The binder covers a mostly helical surface of the TrpR-related protein YerC/YecD from Bacillota, where small serines and alanines lie among tyrosines and positively charged arginines.

The target's sequence is: MHVEHKRLYDTILKLKDLQQAEAFFKDLCTEKELKDFSDRLEVAEKLLEGKTYDQISKETSASSATIARVNRAIMYGKGGYKSVIQNDS

The starting minibinder, 91 residues long, is: QSLREQFEEFARFILKAFEELEEEELDEDELEDALDILDFLFDMAKQYDHRFFSSFVRRLKKEREKGDAKGRLKAYRESFEELFDQYRRQA

Predicted structure:
């Protein structure tokens, strides 16, 4: 199977704790990128909890387009959000 | 809350998404992604009234195919607004 960006994914898999993850992503990303990724994760968590678009709009700073993008990824994507968020426990 | 009120809230959500996307500087790949997100929102409108929205969603997706390269989001939003006005007149 061809895996685009394999080096990136392999590097992420080397992160062992929160301190290392924070340092790596702060080096890799702009602050705007980190906020966008963090917003997407928060939206995904709330969508998987069953919250509505209206509730999420009031509870987060995420744009309407971001909320829709994340929900589409949950419903039609690769299952990445669900596998990480719901298997974390 | 009535189905009409639920749809009105969702329609405002859709229009807000259009506004947000129209304000962004999008290249061609980003534009296609934005149009796909909007199509997803239109498909979700079926949850409010499947029979009613099936024909509206089909008509909206045809209008996506007709926009010129510049202003495609605007043309698509205007098509949505026109169809939504037709819905309001029937109610």
């Amino acid at each position: 199977m061809h895996v685009e960006h394999k080096r990136l994914y392999d590097t992420i898999l080397k992160l062992k704790d929160l301190q290392q993850a924070e340092a790596f992503f702060k080096d890799l990303c702009t602050e705007k990128e980190l906020k966008d990724f963090s917003d997407r994760l928060e939206v995904a968590e709330k969508l998987l909890e069953g919250k509505t678009y209206d509730q999420i709009s009031k509870e987060t700073s995420a744009s309407s387009a971001t909320i829709a993008r994340v929900n589409r990824a949950i419903m039609y994507g690769k299952g990445g959000y669900k596998s990480v968020i719901q298997n974390d426990s | 809350q009535s189905l009409r009120e639920q749809f009105e809230e969702f329609a405002r959500f859709i229009l807000k998404a259009f506004e947000e996307l129209e304000e962004e500087e999008l290249d061609e790949d980003e534009l296609e992604d934005a149009l796909d997100i909007l199509d997803f929102l239109f498909d979700m409108a079926k949850q409010y009234d499947h029979r009613f929205f099936s024909s509206f969603v089909r008509r909206l997706k045809k209008e996506r195919e007709k926009g010129d390269a510049k202003g495609r989001l605007k043309a698509y939003r205007e098509s949505f607004e026109e169809l939504f006005d037709q819905y309001r007149r029937q109610a």

Its first two helices meet the target between Tyr53 and Tyr76. Each set of replacements is made on the working design, meaning the best so far. All structures and changes in binding here are computed predictions, not measurements.

Binder Ile37, Phe40 and Leu41, in helix 2, together cover target Tyr53, Ala68, Arg69, Asn71, Arg72, Met75 and Tyr76. True or false: changing isoleucine 37 to glutamine, phenylalanine 40 to asparagine and leucine 41 to methionine strengthens binding?

False; predicted binding gets much weaker, and the binder cannot be placed reliably. Two polar amides probably spoil a hydrophobic face.

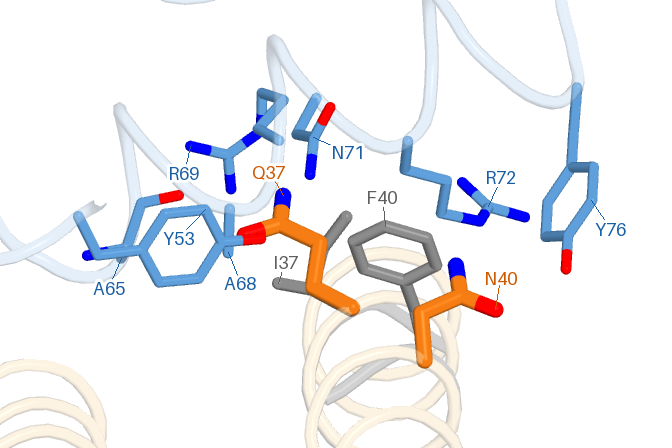
Phenylalanine 40 to asparagine and isoleucine 37 to glutamine (old gray, new orange), overlaid on the earlier pose near target Ala68 and Arg72 (blue). Here and below, any dashes link polar atoms that lie close in one sampled model; the text follows the consensus of the predictions, so the two can differ.

Leu21, in binder helix 1, touches target Ala65, while Phe40 and Leu41 reach target residues including Arg72 and Ala68. Is there any binding benefit from leucine 21 to valine, phenylalanine 40 to arginine and leucine 41 to arginine?

None. The set is a large predicted liability, with no dependable complex. The target's arginines may repel the added positive charges.

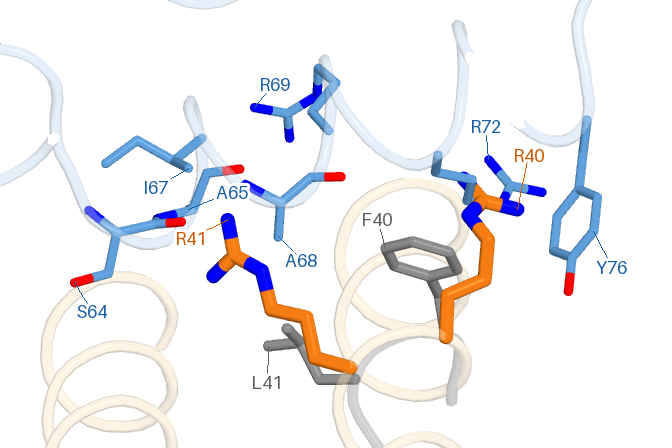
Phenylalanine 40 and leucine 41 to arginine, overlaid on the earlier pose near target Arg69 and Arg72.

Binder Glu20, in helix 1, hydrogen-bonds to the target backbone at Ser64 and Ala65. In helix 2, Asp33 forms a salt bridge with target Arg69, and Leu41 meets target Tyr53 and Ala68. Is binding worse or better with glutamate 20 to alanine, aspartate 33 to valine and leucine 41 to alanine?

Far worse, by prediction, and the placement is uncertain. Removing two polar anchors while shrinking a hydrophobic contact likely sacrifices too much.

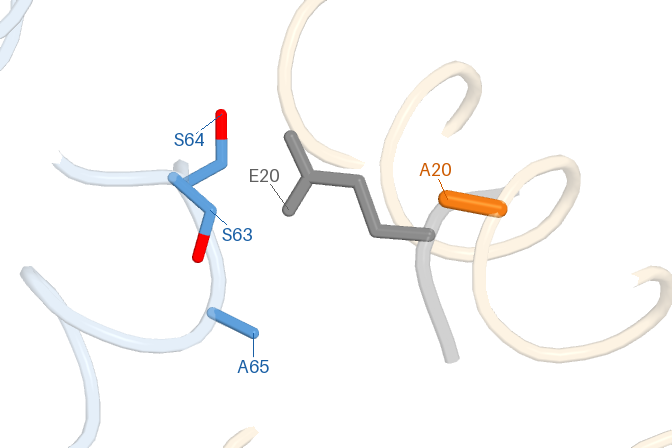
Glutamate 20 to alanine, overlaid on the earlier pose near target Ser64 and Ala65.

Met44, in binder helix 2, only grazes target Tyr53 and Asn71. True or false: methionine 44 to glutamine strengthens binding?

True, predicted binding improves, and this becomes the working design. Gln44 rests against target Tyr53 and hydrogen-bonds to it, so its amide probably turns a marginal contact into a useful one. Binder Glu9 also meets target Asp54, despite their like charges.

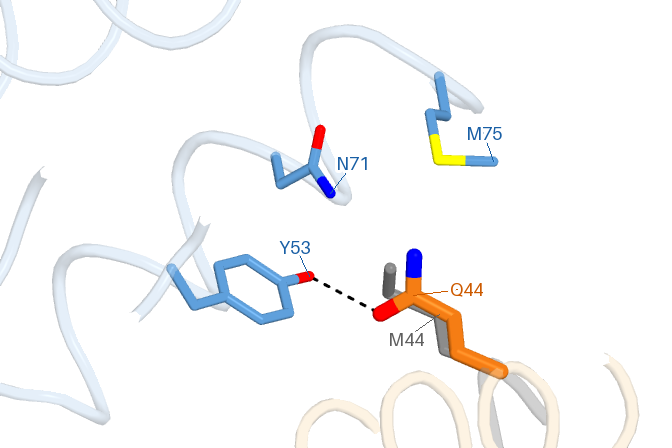
Methionine 44 to glutamine, beside target Tyr53, Asn71 and Met75.

Binder Phe40 lies against target Asn71, Arg72, Met75 and Tyr76. Does binding benefit from phenylalanine 40 to isoleucine?

No, it is a predicted liability. Ile40 misses target Asn71, binder Leu41 leaves target Ala68, and the salt bridges rearrange. A short, branched side chain seems to fill this site less well than the phenyl ring.

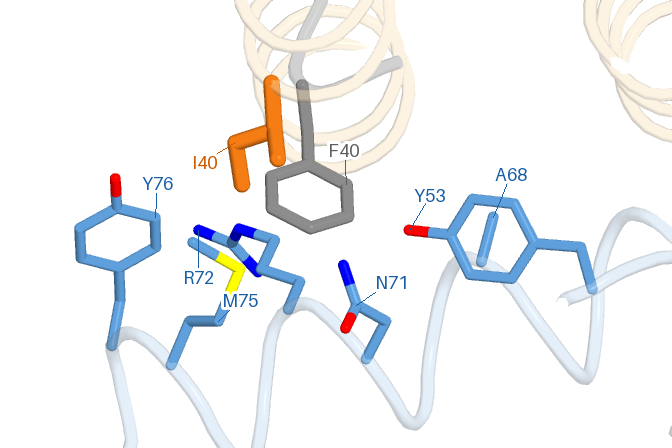
Phenylalanine 40 to isoleucine, among target Asn71, Arg72, Met75 and Tyr76.

Phe10, in binder helix 1, contacts target Tyr53. Is binding worse or better with phenylalanine 10 to tryptophan?

Much worse, in the prediction. Trp10 still touches the same tyrosine, so the contacts do not explain the drop, though extra bulk may be to blame.

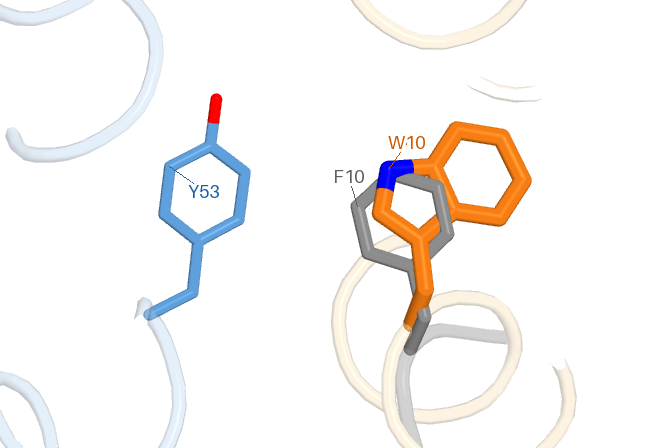
Phenylalanine 10 to tryptophan, beside target Tyr53.

Ala17, in binder helix 1, skims target Ser64 and Ala65. In helix 2, Ala34 has no lasting contact, and Ile37 meets target Ala68 and Arg69. True or false: changing alanine 17 to phenylalanine, alanine 34 to arginine and isoleucine 37 to leucine strengthens binding?

True, computed binding improves greatly, and all three enter the working design. Phe17 covers target Ser64 and Ala65, and Leu37 adds target Ala65 and Arg72. Arg34 also reaches that alanine, though near the like-charged target Arg69. Fuller packing around small target residues is the likely gain, but no single replacement can be credited.

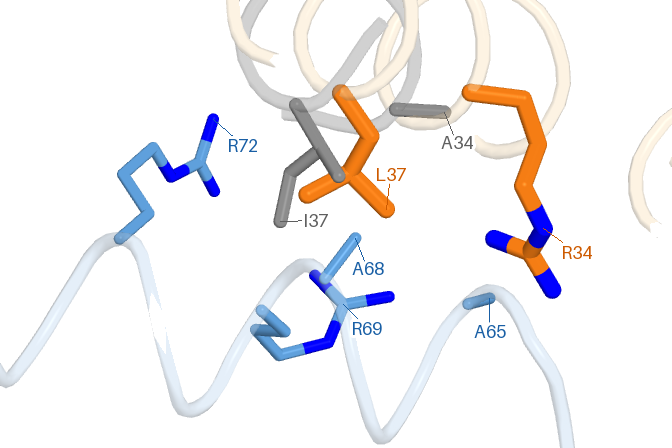
Isoleucine 37 to leucine and alanine 34 to arginine, near target Ala65, Ala68, Arg69 and Arg72.

Binder Phe17 and Glu20 both engage target Ser64, while Phe40 occupies the patch around target Met75. Any binding benefit from phenylalanine 17 to leucine, glutamate 20 to alanine and phenylalanine 40 to methionine?

None. Predicted binding falls sharply, leaving no trustworthy arrangement. Losing two rings and a hydrogen-bonding group plausibly loosens both helices' hold.

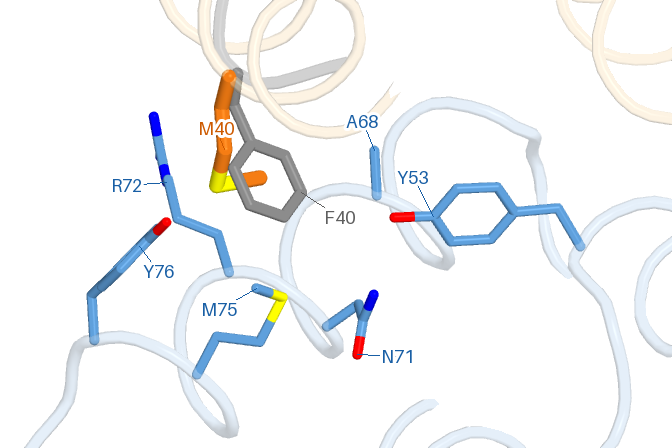
Phenylalanine 40 to methionine, overlaid on the earlier pose near target Met75 and Tyr76.

Binder Glu20 hydrogen-bonds to target Ser64, and Leu37 and Phe40 share target Arg72. Is binding worse or better with glutamate 20 to arginine, leucine 37 to isoleucine and phenylalanine 40 to tryptophan?

Far worse, as modelled, with the new contacts uncertain. The reversed charge or the larger ring could be responsible.

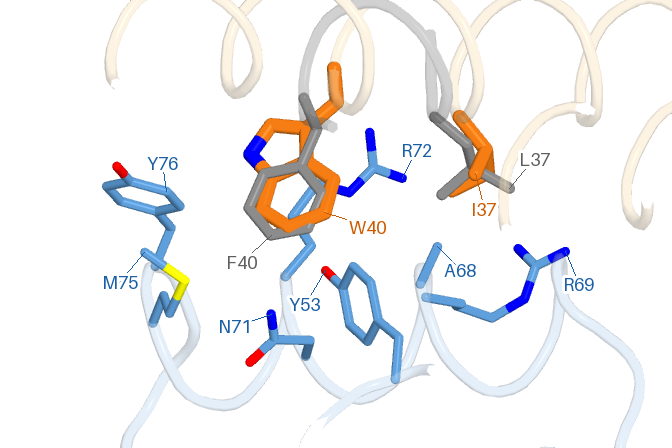
Phenylalanine 40 to tryptophan and leucine 37 to isoleucine, near target Ala68, Arg72 and Tyr76.

Binder Glu20 bonds to target Ser64, Arg34 touches target Ala65, and Asp36, in helix 2, brushes target Arg72. True or false: changing glutamate 20 to aspartate, arginine 34 to lysine and aspartate 36 to tyrosine strengthens binding?

False; predicted binding gets much weaker. Lys34 keeps its predecessor's contacts and Tyr36 hydrogen-bonds to target Arg72, but binder Phe13 and Lys16 lose target Ser57. Asp20 still bonds to target Ser64 yet misses its backbone, suggesting that glutamate's length matters.

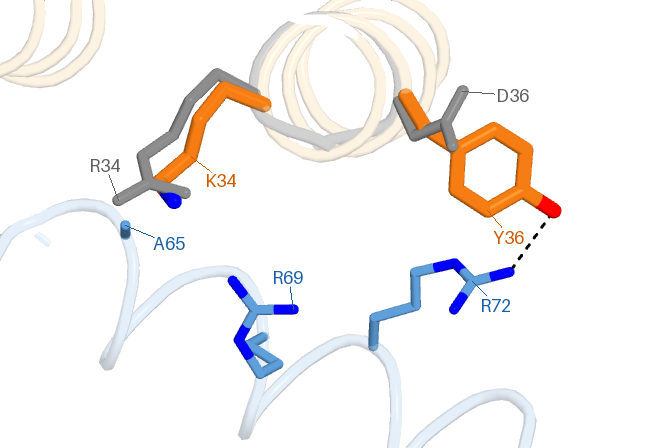
Arginine 34 to lysine and aspartate 36 to tyrosine, near target Ala65, Arg69 and Arg72.

In binder helix 1, Phe13 touches target Tyr53, Ser57, Ser64 and Ile67; Lys16 hydrogen-bonds to target Ser57; and Phe17 covers target Ser64 and Ala65. Is anything gained from phenylalanine 13 to tryptophan, lysine 16 to phenylalanine and phenylalanine 17 to tyrosine?

Nothing. The expected cost to binding is large, and no clear docking emerges. Three bulkier side chains may crowd this face.

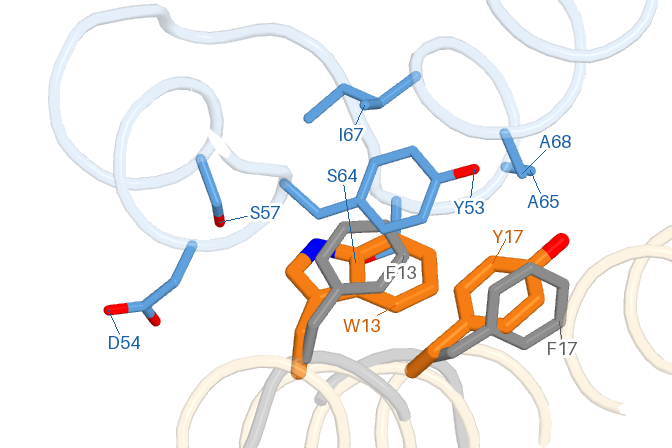
Phenylalanine 13 to tryptophan and phenylalanine 17 to tyrosine, overlaid on the earlier pose near target Tyr53 and Ser64.

Binder Phe10 meets target Tyr53, Arg34 meets target Ala65, and Phe40 lies by target Met75. Is binding worse or better with phenylalanine 10 to methionine, arginine 34 to phenylalanine and phenylalanine 40 to tyrosine?

Predicted binding is far worse. Without a reliable structure, contacts cannot show which replacement does the damage.

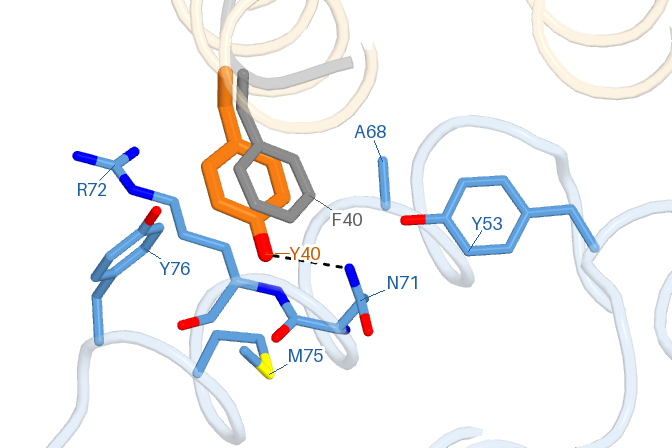
Phenylalanine 40 to tyrosine, among target Asn71, Arg72, Met75 and Tyr76.

Binder Phe13 and Phe17 both touch target Ser64, and Gln44 bonds to target Tyr53. True or false: changing phenylalanine 13 to tyrosine, phenylalanine 17 to threonine and glutamine 44 to asparagine strengthens binding?

False; computed binding weakens greatly, and the binder's position is unresolved. Added polarity and shorter reach may both contribute.

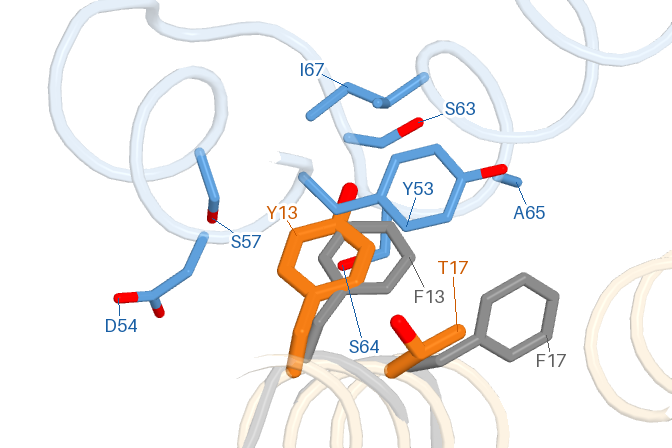
Phenylalanine 13 to tyrosine and phenylalanine 17 to threonine, overlaid on the earlier pose near target Ser64 and Ile67.

Binder Glu20 hydrogen-bonds to both the backbone and side chain of target Ser64. Any binding benefit from glutamate 20 to serine?

None. It is a predicted liability. Ser20 makes no lasting contact, presumably being too short, and binder Lys16 trades target Ser57 for a salt bridge with target Asp54.

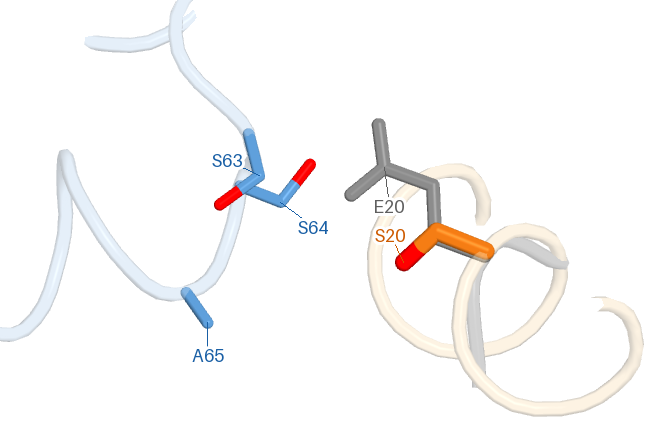
Glutamate 20 to serine, near target Ser63, Ser64 and Ala65.

Binder Phe13 and Glu20 share target Ser64, while Leu37 spans target Ala65, Ala68, Arg69 and Arg72. Is binding worse or better with phenylalanine 13 to tryptophan, glutamate 20 to glutamine and leucine 37 to tyrosine?

Much worse, by prediction, with no convincing complex. Larger rings may push the helices off the target, and the lost charge may add to the cost.

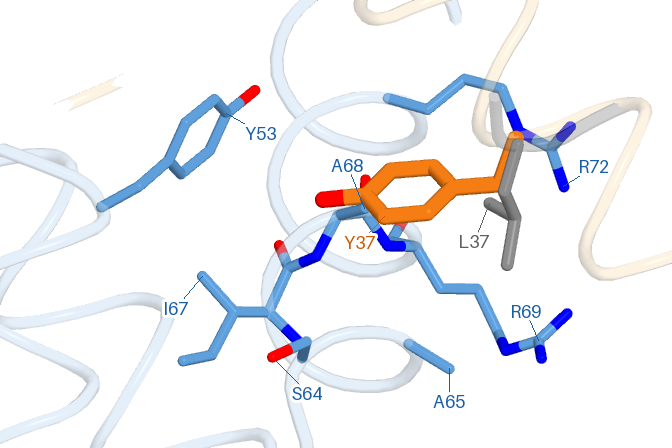
Leucine 37 to tyrosine, overlaid on the earlier pose near target Ala65, Ala68 and Arg69.

In binder helix 1, Glu9 hydrogen-bonds to target Thr52 but lies against the like-charged Asp54, and Phe10 touches target Tyr53. Lys46, in helix 2, has no stable contact. True or false: changing glutamate 9 to aspartate, phenylalanine 10 to leucine and lysine 46 to glutamate strengthens binding?

True, predicted binding improves, and the working design takes all three. Asp9 hydrogen-bonds to the target backbone at Tyr53 and Asp54, Leu10 keeps the tyrosine contact, and Glu46 stays off the interface. Aspartate may suit the exposed backbone NH groups at the start of this target helix, although its effect is not isolated.

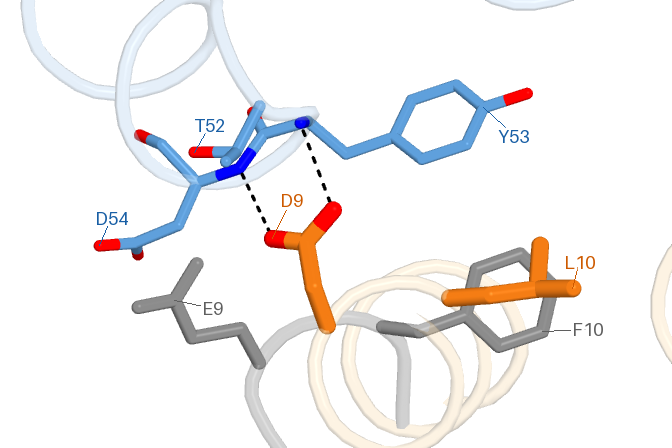
Glutamate 9 to aspartate and phenylalanine 10 to leucine, beside target Thr52, Tyr53 and Asp54.

Binder Asp36 only brushes target Arg72, and Phe52 and Arg64, in binder helix 3, lack regular contact with the target. Does binding benefit from aspartate 36 to glutamate, phenylalanine 52 to alanine and arginine 64 to alanine?

Essentially no benefit and no harm are predicted, so the working design stands. Glu36 remains marginal, though binder Leu37 loses target Arg72. These positions probably lie too far out to matter much.

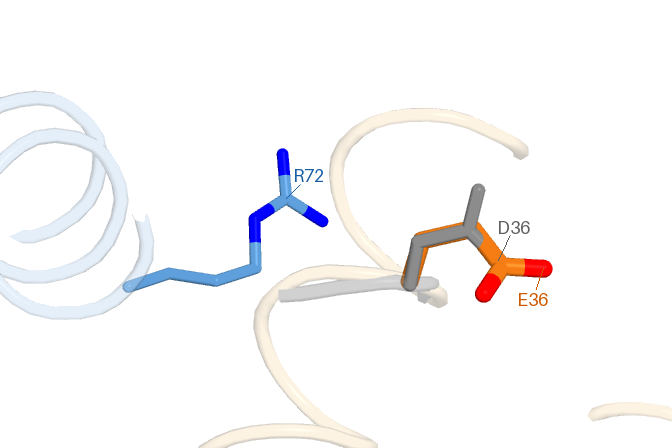
Aspartate 36 to glutamate, near target Arg72.

The best design overall carries Asp9, Leu10, Phe17, Arg34, Leu37, Gln44 and Glu46, and is predicted to bind far better than the start: QSLREQFEDLARFILKFFEELEEEELDEDELEDRLDLLDFLFDQAEQYDHRFFSSFVRRLKKEREKGDAKGRLKAYRESFEELFDQYRRQA

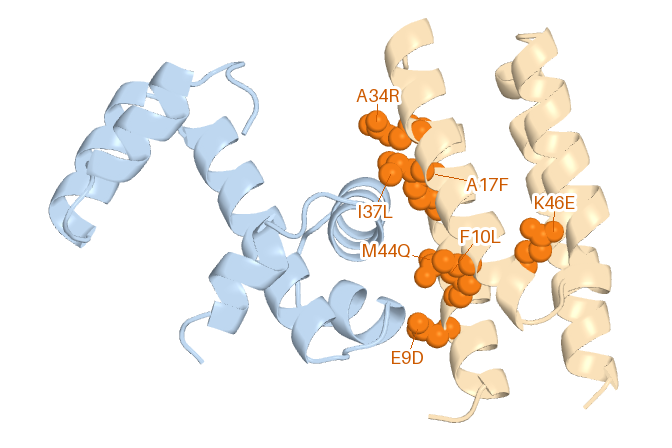
The final complex, with the target pale blue, the binder pale orange and side chains that differ from the start as orange spheres.

For this target, the predictions favor a closely fitted hydrophobic center on the binder. Phe13 lies against target Tyr53 and Ile67; Phe17, Leu37 and Leu41 together cover the small target residues Ser64, Ala65 and Ala68; and Phe40 spans target Asn71, Arg72, Met75 and Tyr76. Among these, only Phe40 is tested alone.

Around that center, they favor polar side chains of suitable reach: a short acid at binder position 9 and a longer one at 20 for the target's backbone, and glutamine at 44 for target Tyr53, with binder Asp33 retained opposite target Arg69. They disfavor tryptophan at binder position 10, where leucine or phenylalanine serves, as well as shortening Glu20 or replacing Phe40. Combined replacements also suggest, less firmly, avoiding larger rings at binder positions 13 and 37 and polar or positively charged groups in the hydrophobic center.